Mutating an antibody Fv against a ribonuclease 3 domain

The target is the DRBM domain of ribonuclease 3 from Aquifex aeolicus.

Target sequence: DYKTILQEITQKRWKERPEYRLISVEGPHHKKKFIVEAKIKEYRTLGEGKSKKEAEQRAAEELIKLLEE

Starting Fv, numbered sequentially along its heavy (H:) and light (L:) chains: VH: QVQLQQSGPRLVRPSQTLSLTCAISGDSVTTNLILWSWIRQSPSRGLEWLGRTWLGIEWFNDYAVSVKSRITVNPDTSRNQFTLQLNSVTPEDTALYYCARGTPTARTLSAVNFEYWGQGTLVTVSS VL: QSALTQPASVSGSPGQSITISCTGTSSNVGPGNFVNWYQQHPDKAPKVLLYEVSKRPSGVSSRFSGSKSGNTASLTISGLQAEDQADYHCSSGASSPGPVFGGGTKLTVL

Modelled complex:
Amino acid sequence: DYKTILQEITQKRWKERPEYRLISVEGPHHKKKFIVEAKIKEYRTLGEGKSKKEAEQRAAEELIKLLEE
Amino acid sequence: QVQLQQSGPRLVRPSQTLSLTCAISGDSVTTNLILWSWIRQSPSRGLEWLGRTWLGIEWFNDYAVSVKSRITVNPDTSRNQFTLQLNSVTPEDTALYYCARGTPTARTLSAVNFEYWGQGTLVTVSS
Amino acid sequence: QSALTQPASVSGSPGQSITISCTGTSSNVGPGNFVNWYQQHPDKAPKVLLYEVSKRPSGVSSRFSGSKSGNTASLTISGLQAEDQADYHCSSGASSPGPVFGGGTKLTVL
């Protein structure tokens, strides 16, 4: 679970939790695409999915990649 | 096609506010997830991203840490443009200022593809 | 922005290949981060050449190619032509909310 992994990283590094927010909902009614931003400090990544929950997981995955450099 | 036309004064006194406008044609400032940005260039600092405004589910702003306390970037939807306000300028703010239309790269807002740029405005800060 | 190092200048003769480097750290150019390249002719705005390390926008010649290894990104220009004489800038994401840029490289075609 990428959201859980991200929270463990950010708590260890900054004693803070990542924030998630809905950025956009796009596409036709039967094929909605959700775009969510995951943010910690000044780092921000986007994720997309068929649901808000899926988009959050993908955004968290991208943010983990950015932080592990 | 998309064109960005800049306007604003070229001479600003120290301690005053630098104000520039970027008029958009061929696109809308309200286009979703387009990162309407200001970037400046000087011999001593090279290219430097300053900040942006952009529309997602609501309007968002992001600013470079180096200028965050002094900068404001605002959209003007009725005129299809966006503006830069940089307060309390010093001679170190002398630079060639560009507006640019950016898109997120690889699902990140930090790595931005700036495909369209304004013509540039050389702003001198001098008494 | 001090974190991205480019050579100040490079030169080459028509028809040759040249490479411009952009070196940063693990937190900007390193694995998991992307680099964009811009070409800037005198008195002109920058023009995007490559994004996401190696992807070319429509209209950019295949003579321009990009790669990344470790903390260094590279722009390679093959079949060098007089019109390639320009400044070249790299950029990447970082801990900043927006991109950082390298110092720029002036390419002279001999």
């Amino acid at each position: 679970d990428y959201k859980t992994i991200l929270q463990e990283i950010t708590q260890k590094r900054w004693k803070e939790r990542p924030e998630y927010r809905l950025i956009s909902v796009e596409g036709p009614h039967h094929k909605k695409k959700f775009i969510v931003e995951a943010k910690i400090k000044e780092y921000r990544t986007l994720g997309e999915g068929k649901s808000k929950k899926e988009a959050e997981q993908r955004a968290a995955e991208e943010l983990i990649k950015l932080l592990e450099e | 096609q998309v064109q960005l036309q800049q306007s604003g004064p070229r001479l600003v006194r120290p301690s005053q506010t630098l104000s520039l406008t970027c008029a958009i044609s061929g696109d809308s400032v309200t286009t979703n997830l387009i990162l309407w940005s200001w970037i400046r260039q000087s011999p001593s600092r090279g290219l430097e991203w300053l900040g942006r405004t952009w529309l997602g589910i609501e309007w968002f702003n992001d600013y470079a840490v180096s200028v965050k306390s002094r900068i404001t970037v605002n959209p003007d939807t009725s005129r299809n443009q966006f503006t830069l306000q940089l307060n309390s300028v010093t001679p170190e703010d002398t630079a060639l200022y560009y507006c640019a239309r950016g898109t997120p790269t690889a699902r990140t807002l930090s790595a931005v593809n700036f495909e369209y740029w304004g013509q540039g405005t050389l702003v001198t800060v001098s008494s | 922005q001090s974190a991205l190092t480019q050579p100040a200048s490079v030169s080459g003769s028509p028809g040759q290949s040249i490479t411009i480097s952009c070196t940063g750290t693990s937190s900007n150019v390193g694995p998991g981060n992307f680099v964009n390249w811009y070409q800037q002719h005198p008195d002109k705005a920058p023009k995007v050449l490559l994004y996401e390390v190696s992807k070319r926008p429509s209209g950019v010649s295949s003579r321009f190619s990009g790669s990344k290894s470790g903390n260094t990104a590279s722009l390679t220009i093959s079949g060098l032509q007089a019109e390639d004489q320009a400044d070249y800038h790299c950029s990447s994401g970082a801990s900043s909310p927006g991109p950082v840029f390298g110092g720029g490289t002036k390419l002279t075609v001999l």

All structures and binding outcomes here are computed predictions, not measurements.

What does L:Ser95Tyr do in CDR-L3, where the serine rests against target Tyr43? The mutant ranks about level with the start, which remains the parent sequence, the design each trial builds on. The pose shifts, and the tyrosine hydrogen-bonds to target Lys39 and lies against Lys39 and Glu42. It seems to trade one set of contacts for another.

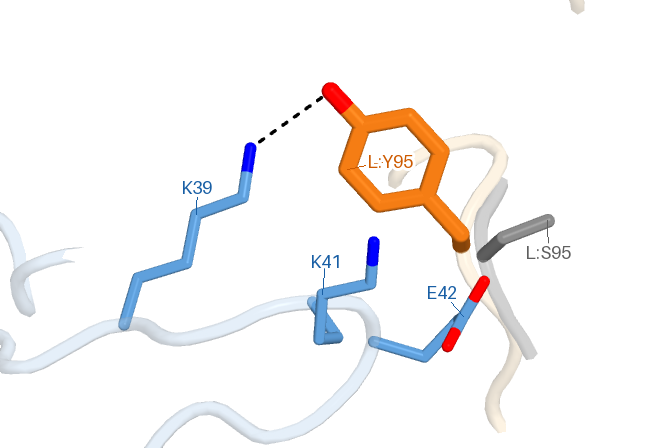
L:Ser95Tyr with target Lys39, Lys41 and Glu42, the old binder overlaid on the new pose (old side chain gray, new one orange, target residues blue). The close-ups each come from a single predicted structure, whose polar contacts are dashed; the discussion ignores those that don't recur across predictions.

In CDR-H2, H:Ile57 touches target Leu22 and Ile23 and shares a backbone hydrogen bond with Ile23. What comes of removing one carbon with H:Ile57Val? Predicted affinity rises, and the mutation is carried forward. Valine preserves those interactions and also meets target Ser24, so the smaller branched side chain may sit more comfortably against this strand.

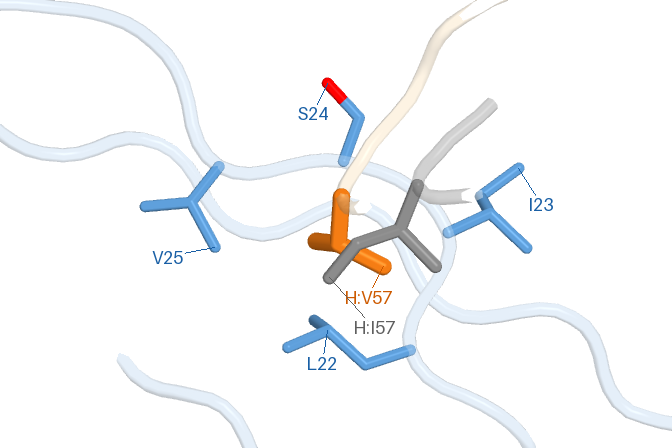
H:Ile57Val beside target Leu22, Ile23, Ser24 and Val25.

How about L:Gly93Phe, at a CDR-L3 glycine with no lasting contact to the target? The ranking hardly moves, and glycine stays. The ring reaches Leu66 on a target helix, while H:Arg107 loses a salt bridge to target Glu62. The changes may offset each other.

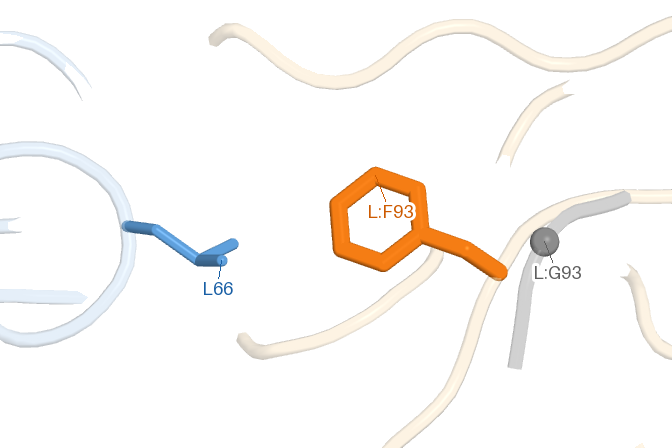
L:Gly93Phe with target Leu66.

H:Leu109 in CDR-H3 leans on target Leu46. How does H:Leu109Met, another hydrophobic residue, compare? It scores below the parent sequence and is dropped. Methionine still touches Leu46, so the local contacts do not explain the result. Its flexible chain may cost more to hold in place, and elsewhere H:Asn32 loses a hydrogen bond to target Glu26.

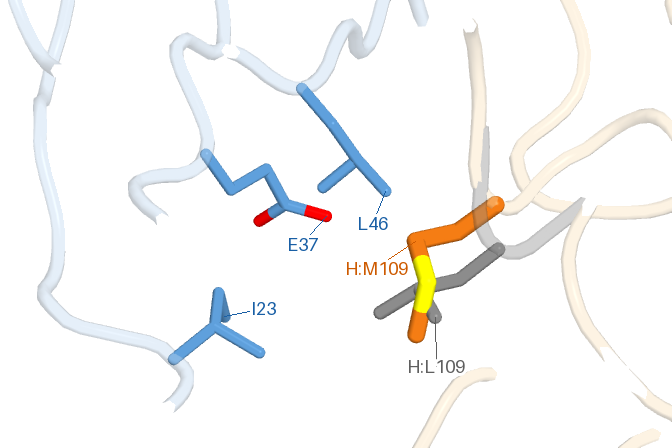
H:Leu109Met among target Ile23, Glu37 and Leu46.

Back in CDR-L3, L:Ser95 now lies against target Glu42. What should we expect of L:Ser95Asn? This is a predicted gain, and it joins H:Ile57Val in the parent sequence. Asparagine hydrogen-bonds to the backbone of Glu42 and touches both Glu42 and Tyr43. Its amide probably has a suitable reach for the backbone of this target loop.

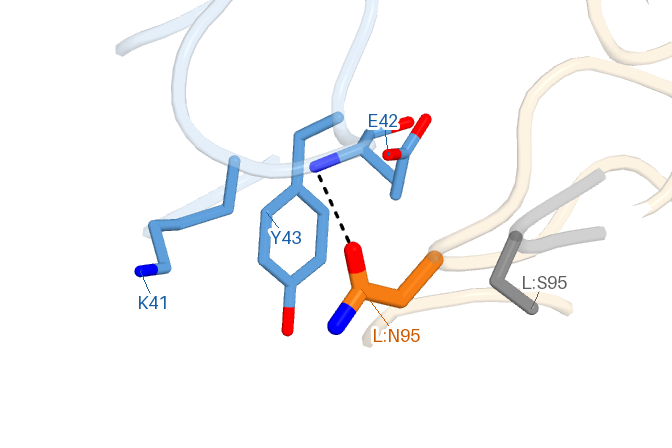
L:Ser95Asn with target Lys41, Glu42 and Tyr43.

And if L:Asn95Tyr replaces that asparagine, with its bond to target Glu42 and its contact with Tyr43? The design ranks lower, so asparagine stays. Tyrosine touches the same residues but lacks the bond to the Glu42 backbone. Since tyrosine also does no better than serine in the first trial, that bond appears to matter more than bulk.

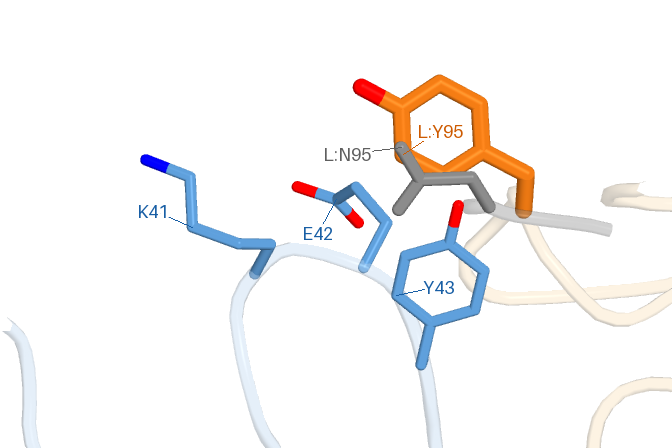
L:Asn95Tyr with target Lys41, Glu42 and Tyr43.

In CDR-H1, H:Asn32 hydrogen-bonds to target Ser24 and Glu26. What follows from H:Asn32Tyr? Predicted affinity falls, and the parent sequence stands. The tyrosine lies across both residues and bonds to the backbone of target Val25, but the original hydrogen bonds are gone, as are some light-chain contacts with target Tyr43 and Glu69. A small amide seems better suited to this polar patch.

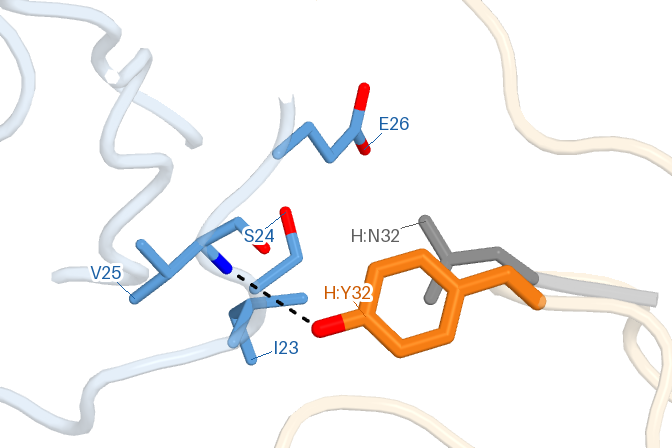
H:Asn32Tyr beside target Ile23, Ser24, Val25 and Glu26.

H:Val57 sits along target Leu22, Ile23 and Ser24. Where does H:Val57Trp leave the design? Far below the parent sequence, so valine is retained. Tryptophan keeps the local contacts and even adds a hydrogen bond to the Leu22 backbone. However, H:Asn32, H:Phe60 and H:Thr108 lose interactions with target Glu26, Arg21 and Arg44, respectively, suggesting that the large ring disturbs how the heavy chain sits.

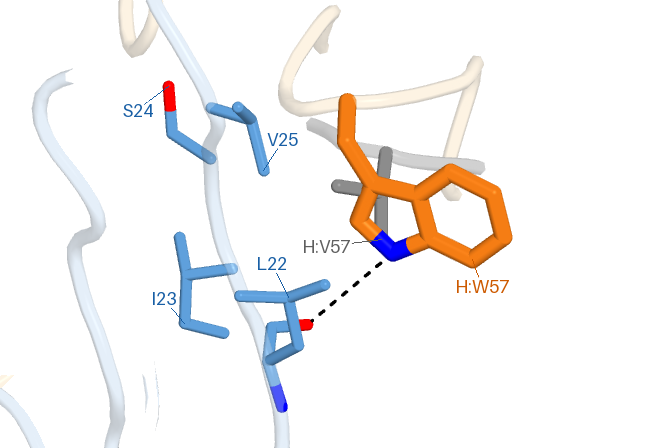
H:Val57Trp with target Leu22, Ile23, Ser24 and Val25.

What about L:Ser27Met in CDR-L1, where the serine touches target Tyr43? Predicted affinity is essentially unchanged, and the mutation is not kept. Methionine spans target Tyr43 and Leu66, but the H:Arg107 salt bridge to target Glu62 and the L:Gly32 hydrogen bond to target Glu69 disappear. The added packing may only balance those losses.

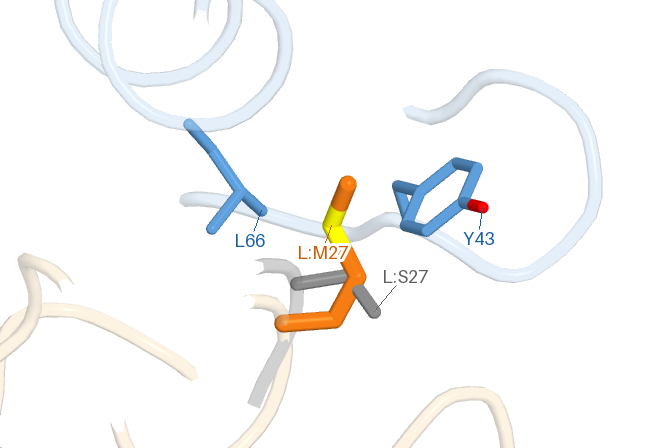
L:Ser27Met with target Tyr43 and Leu66.

Suppose H:Val57His puts a polar ring where valine meets target Leu22, Ile23 and Ser24. How does that fare? The predicted loss is large, and valine stays. Histidine bonds to the Leu22 backbone but leaves Ser24, and, as with tryptophan, H:Asn32 and H:Phe60 lose their interactions with target Glu26 and Arg21. Taken together, the variants at this position suggest a site that suits a compact aliphatic side chain.

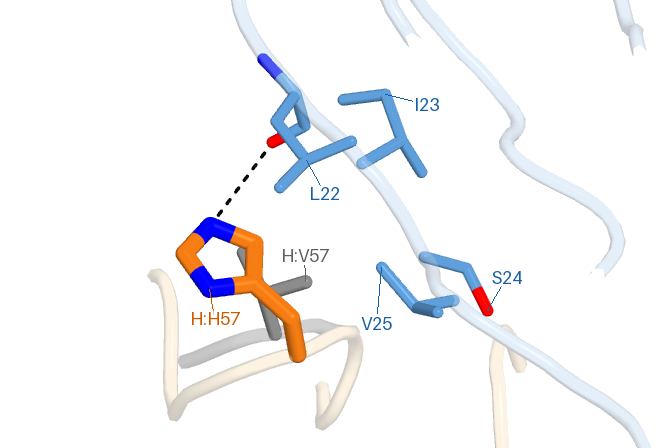
H:Val57His with target Leu22, Ile23, Ser24 and Val25.

L:Asn33 in CDR-L1 only grazes target Leu66. What is the effect of L:Asn33Leu? It probably ranks lower, though this is uncertain, and it is set aside. Leucine settles against target Tyr43 while L:Ser27 leaves that residue and L:Gly32 loses its bond to target Glu69. The new contact may come at its neighbours' expense.

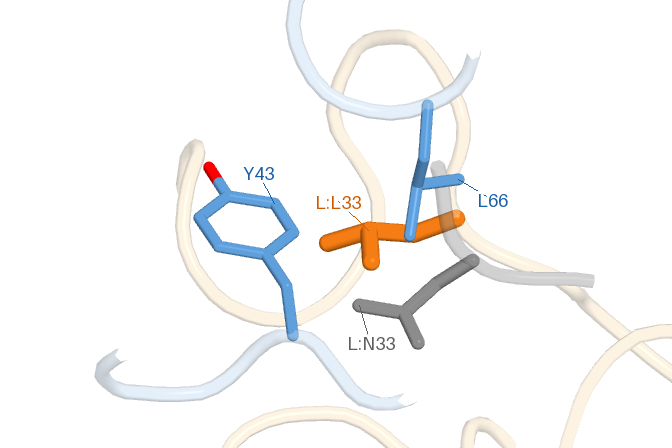
L:Asn33Leu with target Tyr43 and Leu66, the old binder overlaid on the new pose.

In CDR-L3, the backbone of L:Ser96 hydrogen-bonds to that of target Glu42. What happens when L:Ser96Lys brings a positive charge near this glutamate? The mutant scores below the parent sequence and is discarded. Lysine forms no salt bridge or other persistent contact with the target, and the backbone bond is lost. Perhaps the small serine allows the loop shape that this bond needs.

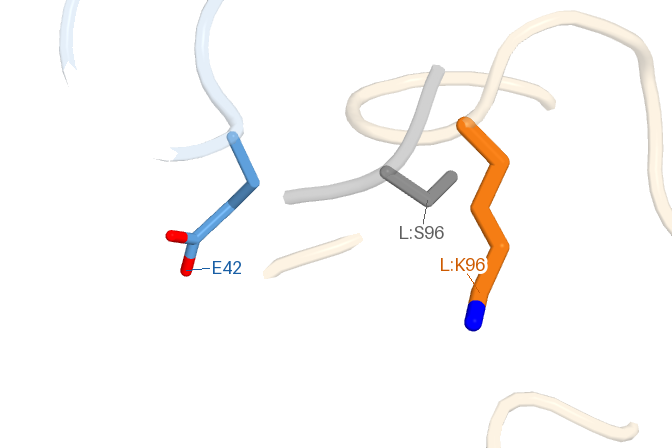
L:Ser96Lys with target Glu42.

How does the design respond to L:Pro31Arg in CDR-L1, where proline rests on target Glu69? It ranks higher, and the mutation enters the parent sequence. Arginine lies against target Tyr43 and Leu66 and hydrogen-bonds to the backbones of Leu66, Leu67 and Glu69. The C-terminal end of a helix offers free carbonyl oxygens, which likely suit a long, positively charged donor.

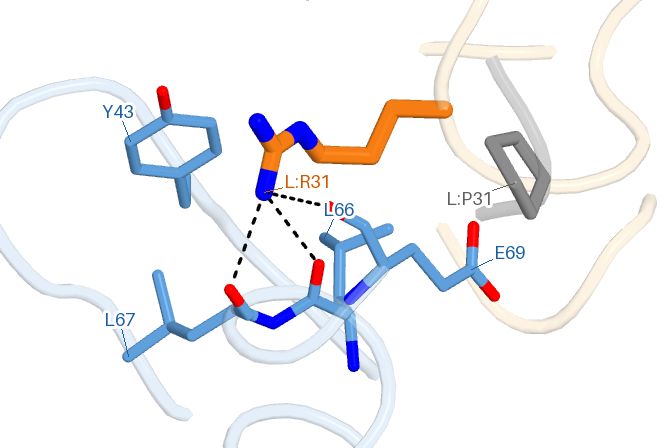
L:Pro31Arg with target Tyr43, Leu66, Leu67 and Glu69, the old binder overlaid on the new pose.

H:Thr108 in CDR-H3 hydrogen-bonds to the backbone of target Arg44. What does H:Thr108Met do? Predicted affinity falls sharply, and threonine is kept. Methionine reaches target Leu66, but the Arg44 bond disappears, along with the backbone bond between H:Arg107 and target Leu46. The threonine hydroxyl probably helps hold the loop against this strand.

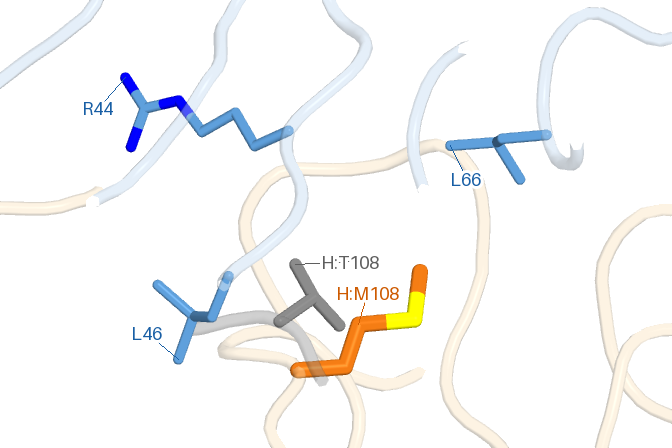
H:Thr108Met with target Arg44, Leu46 and Leu66.

The best design overall carries H:Ile57Val/L:Pro31Arg/L:Ser95Asn. It ranks far higher than the start, and its interface is predicted with moderate confidence.

Final sequence: VH: QVQLQQSGPRLVRPSQTLSLTCAISGDSVTTNLILWSWIRQSPSRGLEWLGRTWLGVEWFNDYAVSVKSRITVNPDTSRNQFTLQLNSVTPEDTALYYCARGTPTARTLSAVNFEYWGQGTLVTVSS VL: QSALTQPASVSGSPGQSITISCTGTSSNVGRGNFVNWYQQHPDKAPKVLLYEVSKRPSGVSSRFSGSKSGNTASLTISGLQAEDQADYHCSSGANSPGPVFGGGTKLTVL

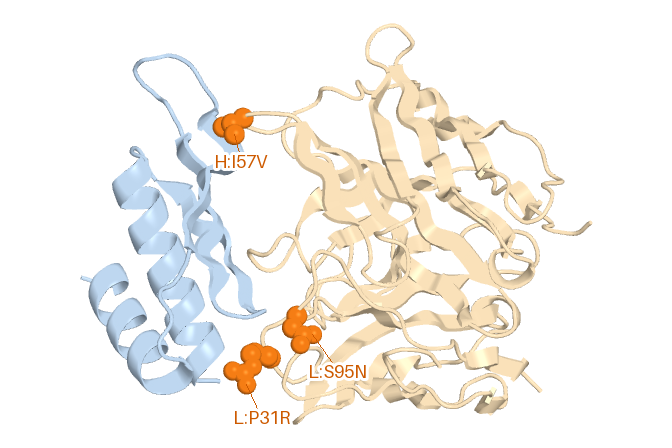
The whole final complex, with the target pale blue, the binder pale orange and the side chains of H:Ile57Val/L:Pro31Arg/L:Ser95Asn as orange spheres.

What, then, does this target want from a binder? Along its strand from Leu22 to Glu26, the predictions favor a compact valine at H:57 and a hydrogen-bonding asparagine at H:32. At target Arg44 and Leu46, they favor threonine at H:108 and leucine at H:109, alongside the backbone bond from H:Arg107. The backbone of target Glu42 is best met by asparagine at L:95, with serine retained at L:96, and the helix end around Leu66 by arginine at L:31.

The predictions argue against rings at H:57, tyrosine in place of the asparagines at H:32 and L:95, methionine at H:108 or H:109, and lysine at L:96. Extra hydrophobic bulk aimed at target Tyr43 or Leu66 brings no predicted gain by itself. The favored side chains fit closely or bond to exposed target backbone while leaving the neighbouring hydrogen bonds intact.